# Nanobody substitutions against molybdopterin synthase

The target was the molybdopterin synthase catalytic subunit from Bacteroidota.

Target sequence: MEGNKHLMQGPIPAAFIAEQIGRHSDKLNIGAHAFFLGQVRSDCVEGKTVTAIEYSAYEEMILPVVKTLKEDLFNRFSDLVCLHIWHSIGVVKAGEASLLVIISTGHRKEAFQALEACVELIKEKLPVWKKELFSDGTARWI

Starting nanobody, numbered sequentially: EVQLVESGGGLVQAGGSLRLSCVASGITLKNKMQAWYRQPPGNERDWVATIVYEYTKYADSVKGRFTVSRDNAKNTLYLQMNSLEPEDTATYYCWDKYSEIWGQGTLVTVSS

Folding the sequences together gives this model.
């Protein structure tokens, strides 16, 4: 089975985040972790409230795009030790998490810098698309 | 200000070809993710094609007939549409993932 390890069906649970923190405790060359958690907002647009976002991914494109993105960041940041990305697919309700990025570095300076760079690259290039679902049953591509 | 402006739509006979353009200003398209969507009259907007880096993907309904490409020097996204069918009649929109901006659309009408 060639499941995509960067995609998660449904929201990213808080317990999953805690588990990932625990998995890095054995890496003695890490001095900092930085986390980005993307959450679905309940925006109000013209009297309609966003209740969820439905995420889709071009799955066969995810692996090569993430590989290229990681190579770029590891080349740019010599202090970078670990980089993990998970994105939701399917329906994620307002208030639930849809994106988790973990950056681990030897020291804190590059953790902040690499996290910002990583999130910007994901926003620009990760082959995921979304449809807003509204309280009145209508939907909008974004 | 970010803008995407589509052009190249028009009336064409079935079996014909058109090339749509989407010129970007305020953002750079190079190596980023863009897509073409279309909205047939009275219907929802449907995905057509996506490009990121060198990678492309197409909806099954257009695979083999449409080609998405990008000219980085002109900061322009293209959709080459061949072997057009009446079912391809729609307003075509370009979209940029980073800015989440849509173009205003260009109408393609395919007559039988």
């Amino acid at each position: 089975m060639e499941g995509n390890k960067h995609l998660m069906q449904g929201p990213i649970p808080a317990a999953f985040i805690a588990e990932q923190i625990g998995r890095h405790s054995d890496k003695l060359n890490i001095g900092a972790h930085a986390f980005f958690l993307g959450q679905v907002r309940s925006d109000c647009v013209e009297g309609k409230t966003v209740t969820a976002i439905e995420y889709s991914a071009y799955e066969e494109m995810i692996l090569p795009v993430v590989k290229t993105l990681k190579e770029d960041l590891f080349n740019r940041f010599s202090d970078l030790v670990c980089l993990h990305i998970w994105h939701s697919i399917g329906v994620v309700k307002a208030g639930e998490a849809s994106l988790l990025v973990i950056i681990s570095t030897g020291h804190r300076k590059e953790a902040f810098q690499a996290l910002e760079a990583c999130v910007e690259l994901i926003k620009e290039k990760l082959p995921v698309w979304k449809k807003e679902l509204f309280s009145d049953g209508t939907a909008r591509w974004i | 200000e970010v803008q995407l402006v589509e052009s190249g739509g028009g009336l064409v006979q079935a079996g014909g070809s058109l090339r749509l353009s989407c010129v970007a200003s305020g953002i750079t398209l190079k190596n980023k993710m863009q897509a073409w969507y279309r909205q047939p009259p009275g219907n929802e907007r449907d995905w057509v094609a996506t490009i990121v880096y060198e990678y492309t993907k197409y909806a099954d309904s257009v695979k083999g007939r449409f080609t998405v490409s990008r000219d980085n020097a002109k900061n322009t996204l293209y959709l080459q549409m061949n072997s057009l069918e009446p079912e391809d009649t729609a307003t075509y929109y370009c979209w940029d993932k980073y800015s989440e901006i849509w173009g205003q659309g260009t109408l393609v009408t395919v007559s039988s």

All structures and binding effects here are computed predictions that would need confirming by experiment.

## N31T/T50V/Y98R

Nanobody N31 (CDR1), T50 (CDR2) and Y98 (CDR3) hydrogen-bonded to target K125, Y58 and E120, respectively. Predicted binding was greatly improved, and this variant became the baseline.

T31 also bonded to K125, V50 packed against target Y58 and M61, and R98 formed a salt bridge with E120. Charge pairing and added nonpolar contact plausibly helped, though their shares could not be separated.

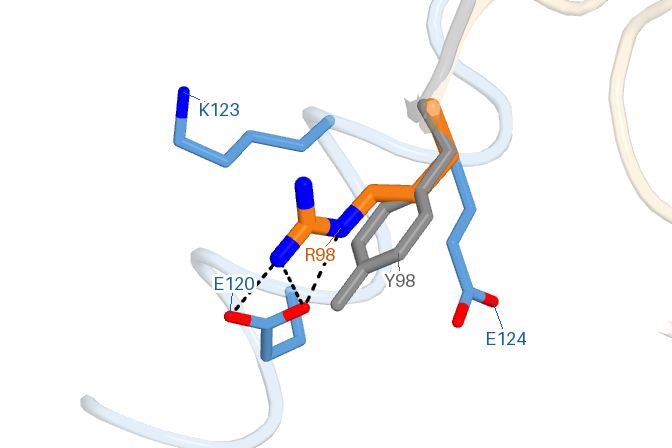
Y98R beside target E120, K123 and E124, with the old side chain gray, the new one orange and target residues blue. In every panel, a dashed line is a polar contact in that particular model; only those that persist from model to model count as bonds in the text.

## K32H/V52Y/K97D

Baseline K32 lay against target E124, V52 against V65 and K125, and K97 bonded to the backbone of I122 and K123. The variant was predicted to bind far worse.

No reliable pose emerged. Tyrosine may have crowded position 52, and aspartate was probably too short to replace lysine's backbone contacts.

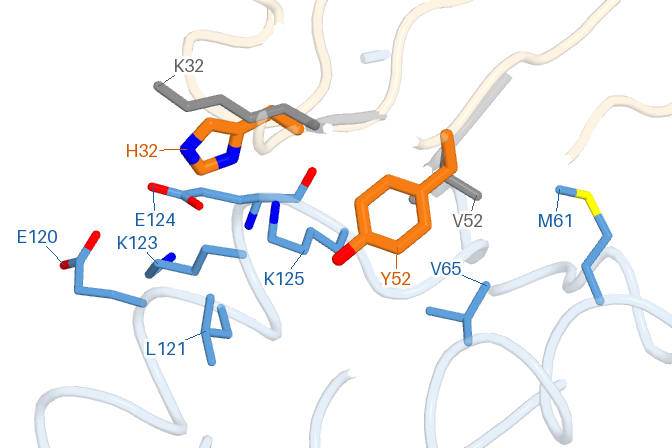
V52Y and K32H overlaid on the baseline pose, near target V65, E124 and K125.

## K32Q/K97F/R98K

Besides K32 at target E124 and K97 at the target backbone, this variant altered R98, the partner of E120. These substitutions were predicted to be severely damaging.

The complex could not be modelled with confidence. Phenylalanine lacks a side-chain hydrogen-bond donor, which may have mattered at 97.

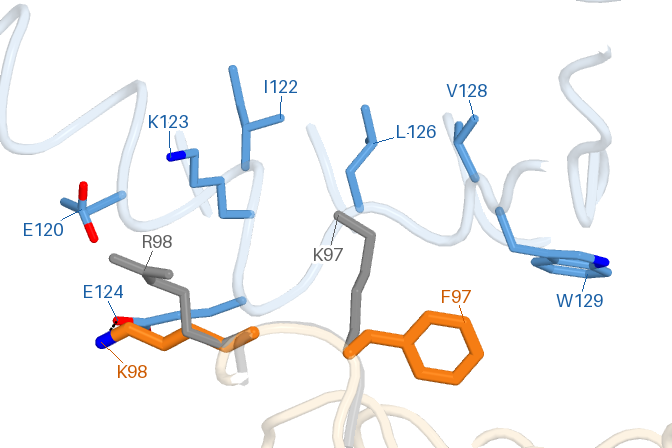
K97F and R98K near target E120, I122, K123 and E124.

## M33W/K57F/K97Y

Nanobody M33 packed against target K125 and P127, K57 formed a salt bridge with E60, and K97 held the I122 and K123 backbone. Predicted binding was improved, making this the new baseline.

W33 extended to target L126 and W129, F57 rested on M61 and P64, and Y97 kept the K123 backbone bond. Greater hydrophobic contact may have outweighed the loss of salt bridges to E60 and E120.

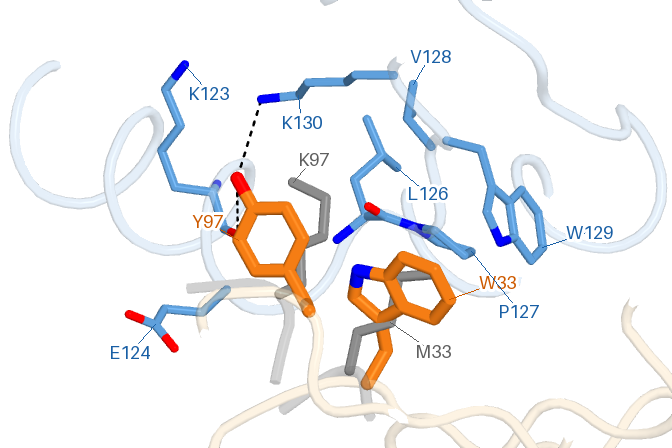
M33W and K97Y near target K123, L126, P127 and W129.

## K32Y/V52L/E100L

In this baseline, K32 only grazed target E124 and K125, E100 grazed R140 and I142, and V52 sat against V65 and K125. The combination was predicted to diminish binding sharply.

There was no dependable pose to inspect. As with V52Y, a larger residue at 52 may have fitted poorly, but K32 changed both times too.

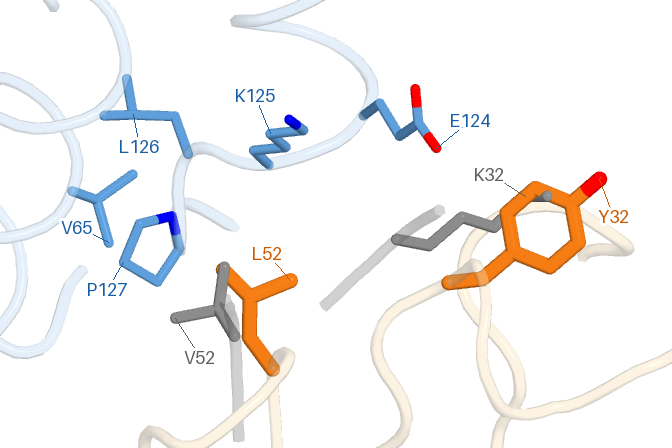
V52L and K32Y near target V65, E124 and K125.

## V52F/Y53G/F57M

These CDR2 residues covered a target helix: V52 and Y53 touched V65, Y53 reached T68, and F57 met M61 and P64. Predicted binding was greatly reduced.

The placement was uncertain. Enlarging 52 again while removing the rings at 53 and 57 may have spoiled the fit to the helix.

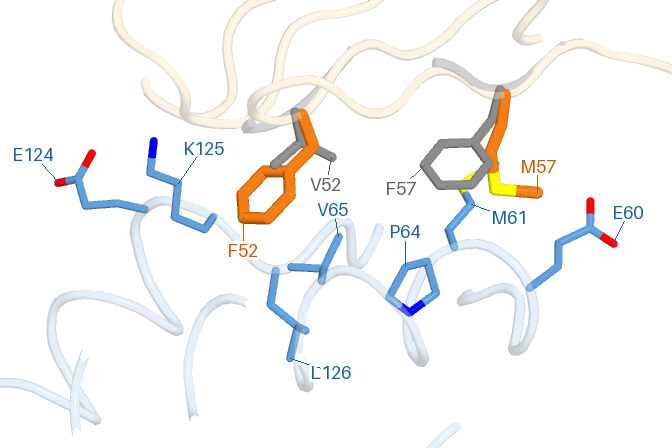
F57M and V52F overlaid on the baseline pose, near target M61, P64 and V65.

## W33M/Y97K/S99N

Nanobody W33 lay along target K125, L126, P127 and W129, Y97 bonded to the K123 backbone, and S99 had no persistent contact. The variant was predicted to bind better and became the baseline.

M33 kept the backbone-to-backbone bond with target E124, while K97 bonded to K123 and packed against K125 and L126. The T31 bond to K125 and the R98 salt bridge to E120 returned, perhaps because slimmer side chains let the loops settle. N99 made no lasting contact. With 33 and 97 restored, only K57F and S99N distinguished this design from the first variant, pointing to F57 as a likely contributor.

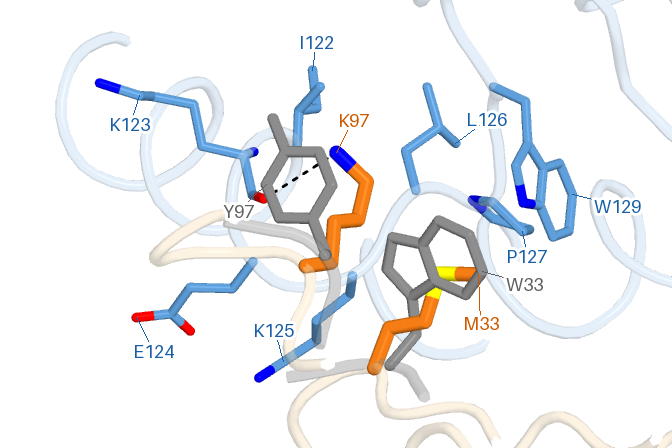
W33M and Y97K near target K123, E124, K125, L126 and P127.

## V50T/F57K/R98Y

Baseline V50 touched target W129, F57 touched M61, and R98 paired with E120 despite lying near the positive K123. Restoring the starting residues was predicted to be highly damaging.

T50 made only marginal contact, and Y98 offered E120 a hydrogen bond instead of a salt bridge. K57 regained target E60, but framework W47 lost its Y58 bond and M61 contact. Polar residues seemed less suited to this hydrophobic patch.

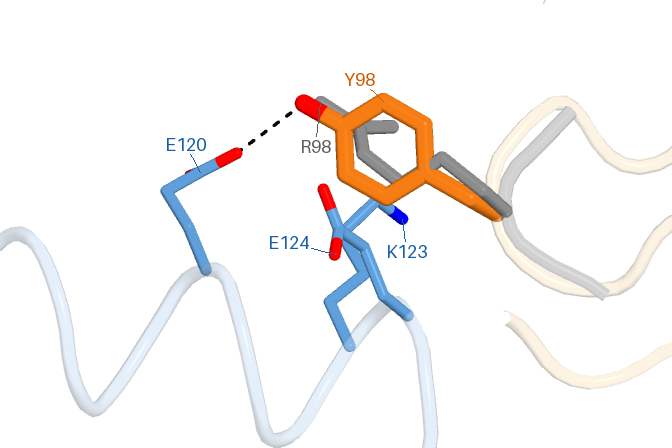
R98Y beside target E120, K123 and E124.

## Y53K/Y55L/K97S

Nanobody Y53 spanned target V65, T68, L69 and K125. Y55 covered P64 and V65 and bonded to T68, while K97 held the K123 backbone. Predicted binding fell steeply.

No credible pose was found. Losing both rings probably weakened helix packing, and serine may have been unable to reach K123.

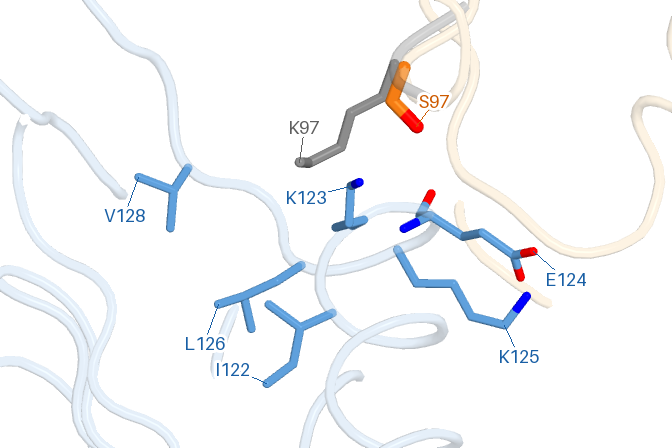
K97S overlaid on the baseline pose, near target K123, K125 and L126.

## T31N/V50T/F57K

Baseline T31 bonded to target K125, while V50 and F57 packed against W129 and M61. This variant was predicted to bind much worse.

N31 bonded to K125 through its backbone. Again T50 made little contact, K57 paired with target E60, and nanobody W47 lost the same contacts. R98 was retained this time, which strengthened the case against the shared V50T/F57K pair.

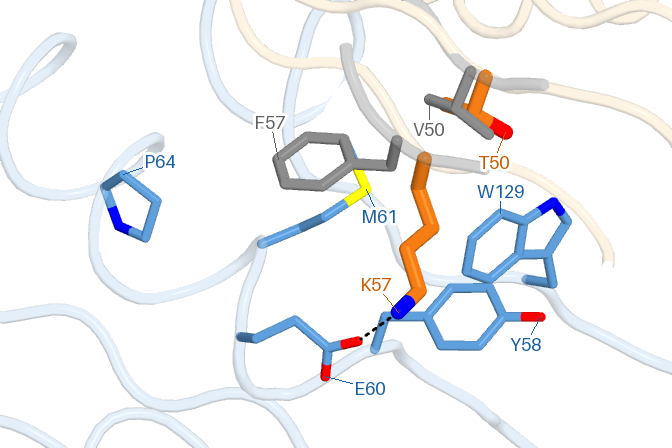
F57K and V50T near target Y58, E60, M61 and W129.

## T31I/Y53F/R98K

The T31 hydrogen bond to target K125, Y53's helix packing and the R98 salt bridge to E120 were the contacts involved. Predicted binding was strongly reduced.

I31 touched K125 without bonding, F53 no longer reached target L69, and K98 paired with E120 and E124 but stopped packing on K123. These modest differences did not clearly explain so large a drop.

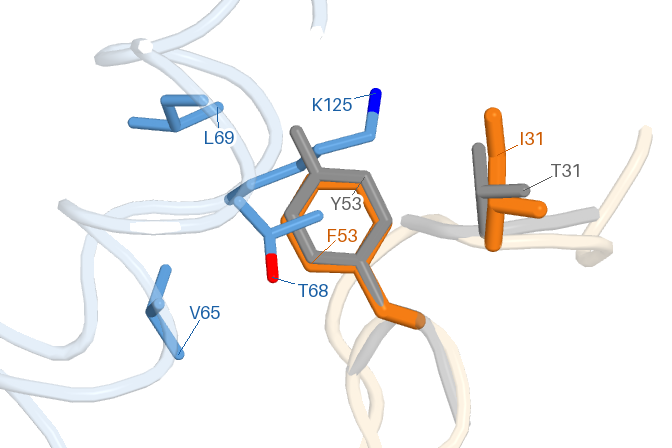
Y53F and T31I near target V65, T68, L69 and K125.

## Y53S/K97R/R98Q

Baseline Y53 covered the helix around target V65, K97 bonded to the K123 backbone, and R98 engaged E120. The set was predicted to diminish binding greatly.

S53 bonded to target K125 but gave up the helix packing, R97 switched to the L126 backbone, and Q98 touched only E124. The lost ring and salt bridge were plausible causes.

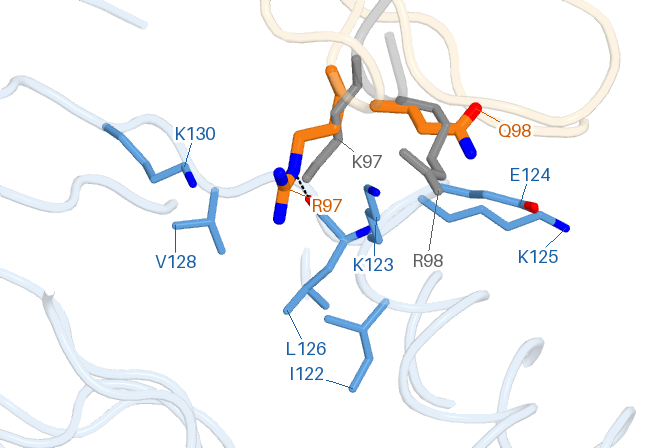
K97R and R98Q near target K123, E124 and L126.

## T31N/F57K/K97N

Nanobody T31 bonded to target K125, F57 rested on M61, and K97 reached the K123 backbone. The variant was predicted to bind far worse.

Its pose was unreliable. The starting design had docked with N31 and K57, so suspicion fell on the short asparagine at 97, although it was not tested alone.

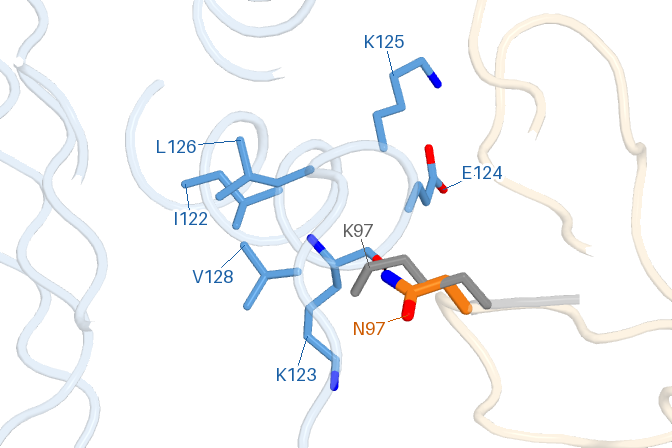
K97N near target K123, K125 and L126.

## Y53D/Y55G/F57K

Together, baseline Y53, Y55 and F57 covered the target helix from M61 to L69. Replacing them was predicted to be very damaging.

D53 and G55 only brushed the target, and K57 lay against Y58. Removing the rings apparently left much of the helix's nonpolar face uncovered.

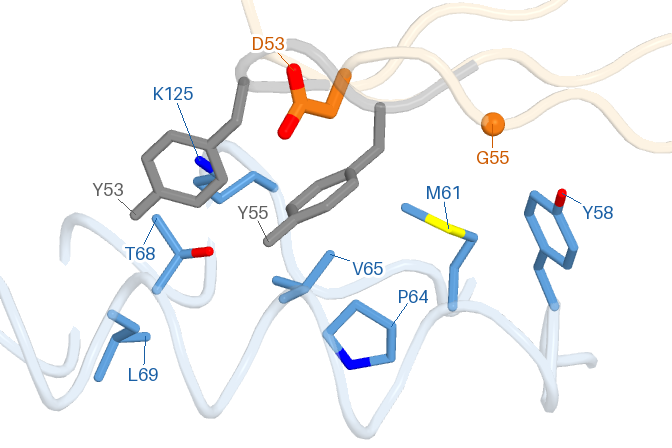
Y53D and Y55G near target P64, V65, T68 and L69.

## Y53D/F57K/K97N

Here the substitutions fell on the helix contacts of nanobody Y53 and F57 and on K97's bond to target K123. Predicted binding was reduced by a wide margin.

No pose could be trusted. The previous variant had still docked with D53 and K57, again suggesting that position 97 needed a long hydrogen-bond donor.

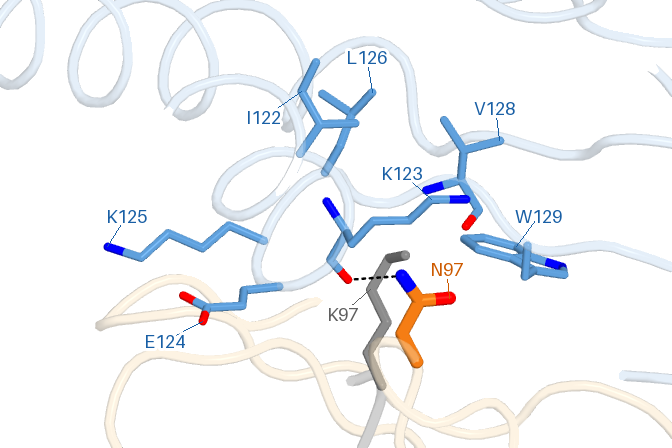
K97N near target I122, K123, K125 and L126.

## What the predictions favor

The best design came from the W33M/Y97K/S99N variant. It carried N31T/T50V/K57F/Y98R/S99N relative to the start and was predicted to bind far better, with a confidently modelled interface.

Final nanobody: EVQLVESGGGLVQAGGSLRLSCVASGITLKTKMQAWYRQPPGNERDWVAVIVYEYTFYADSVKGRFTVSRDNAKNTLYLQMNSLEPEDTATYYCWDKRNEIWGQGTLVTVSS

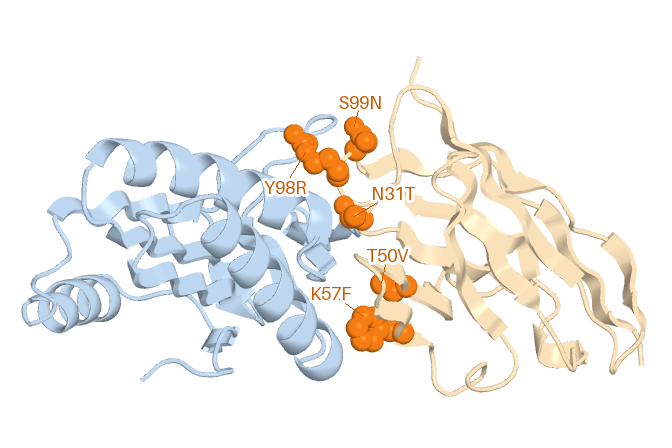
The final complex, with the target pale blue, the nanobody pale orange and side chains that differ from the start as orange spheres.

The predictions favor nonpolar and aromatic coverage of the target helix from M61 to L69 and of nearby Y58 and W129. On the nanobody, that means W47, valines at 50 and 52, tyrosines at 53 and 55, and phenylalanine at 57.

Along target E120 to P127, they favor polar contacts: T31 bonding to K125, the M33 backbone pairing with E124, and R98 bridging to E120. Position 97 appears to need a long donor that reaches the K123 backbone, with lysine in the best design and tyrosine also workable.

They disfavor enlarging V52, shortening K97, removing the CDR2 rings, and trading M61 packing for an E60 salt bridge. Replacing K32 also accompanied large predicted losses. Because substitutions always came in groups, each single-position preference remains an inference.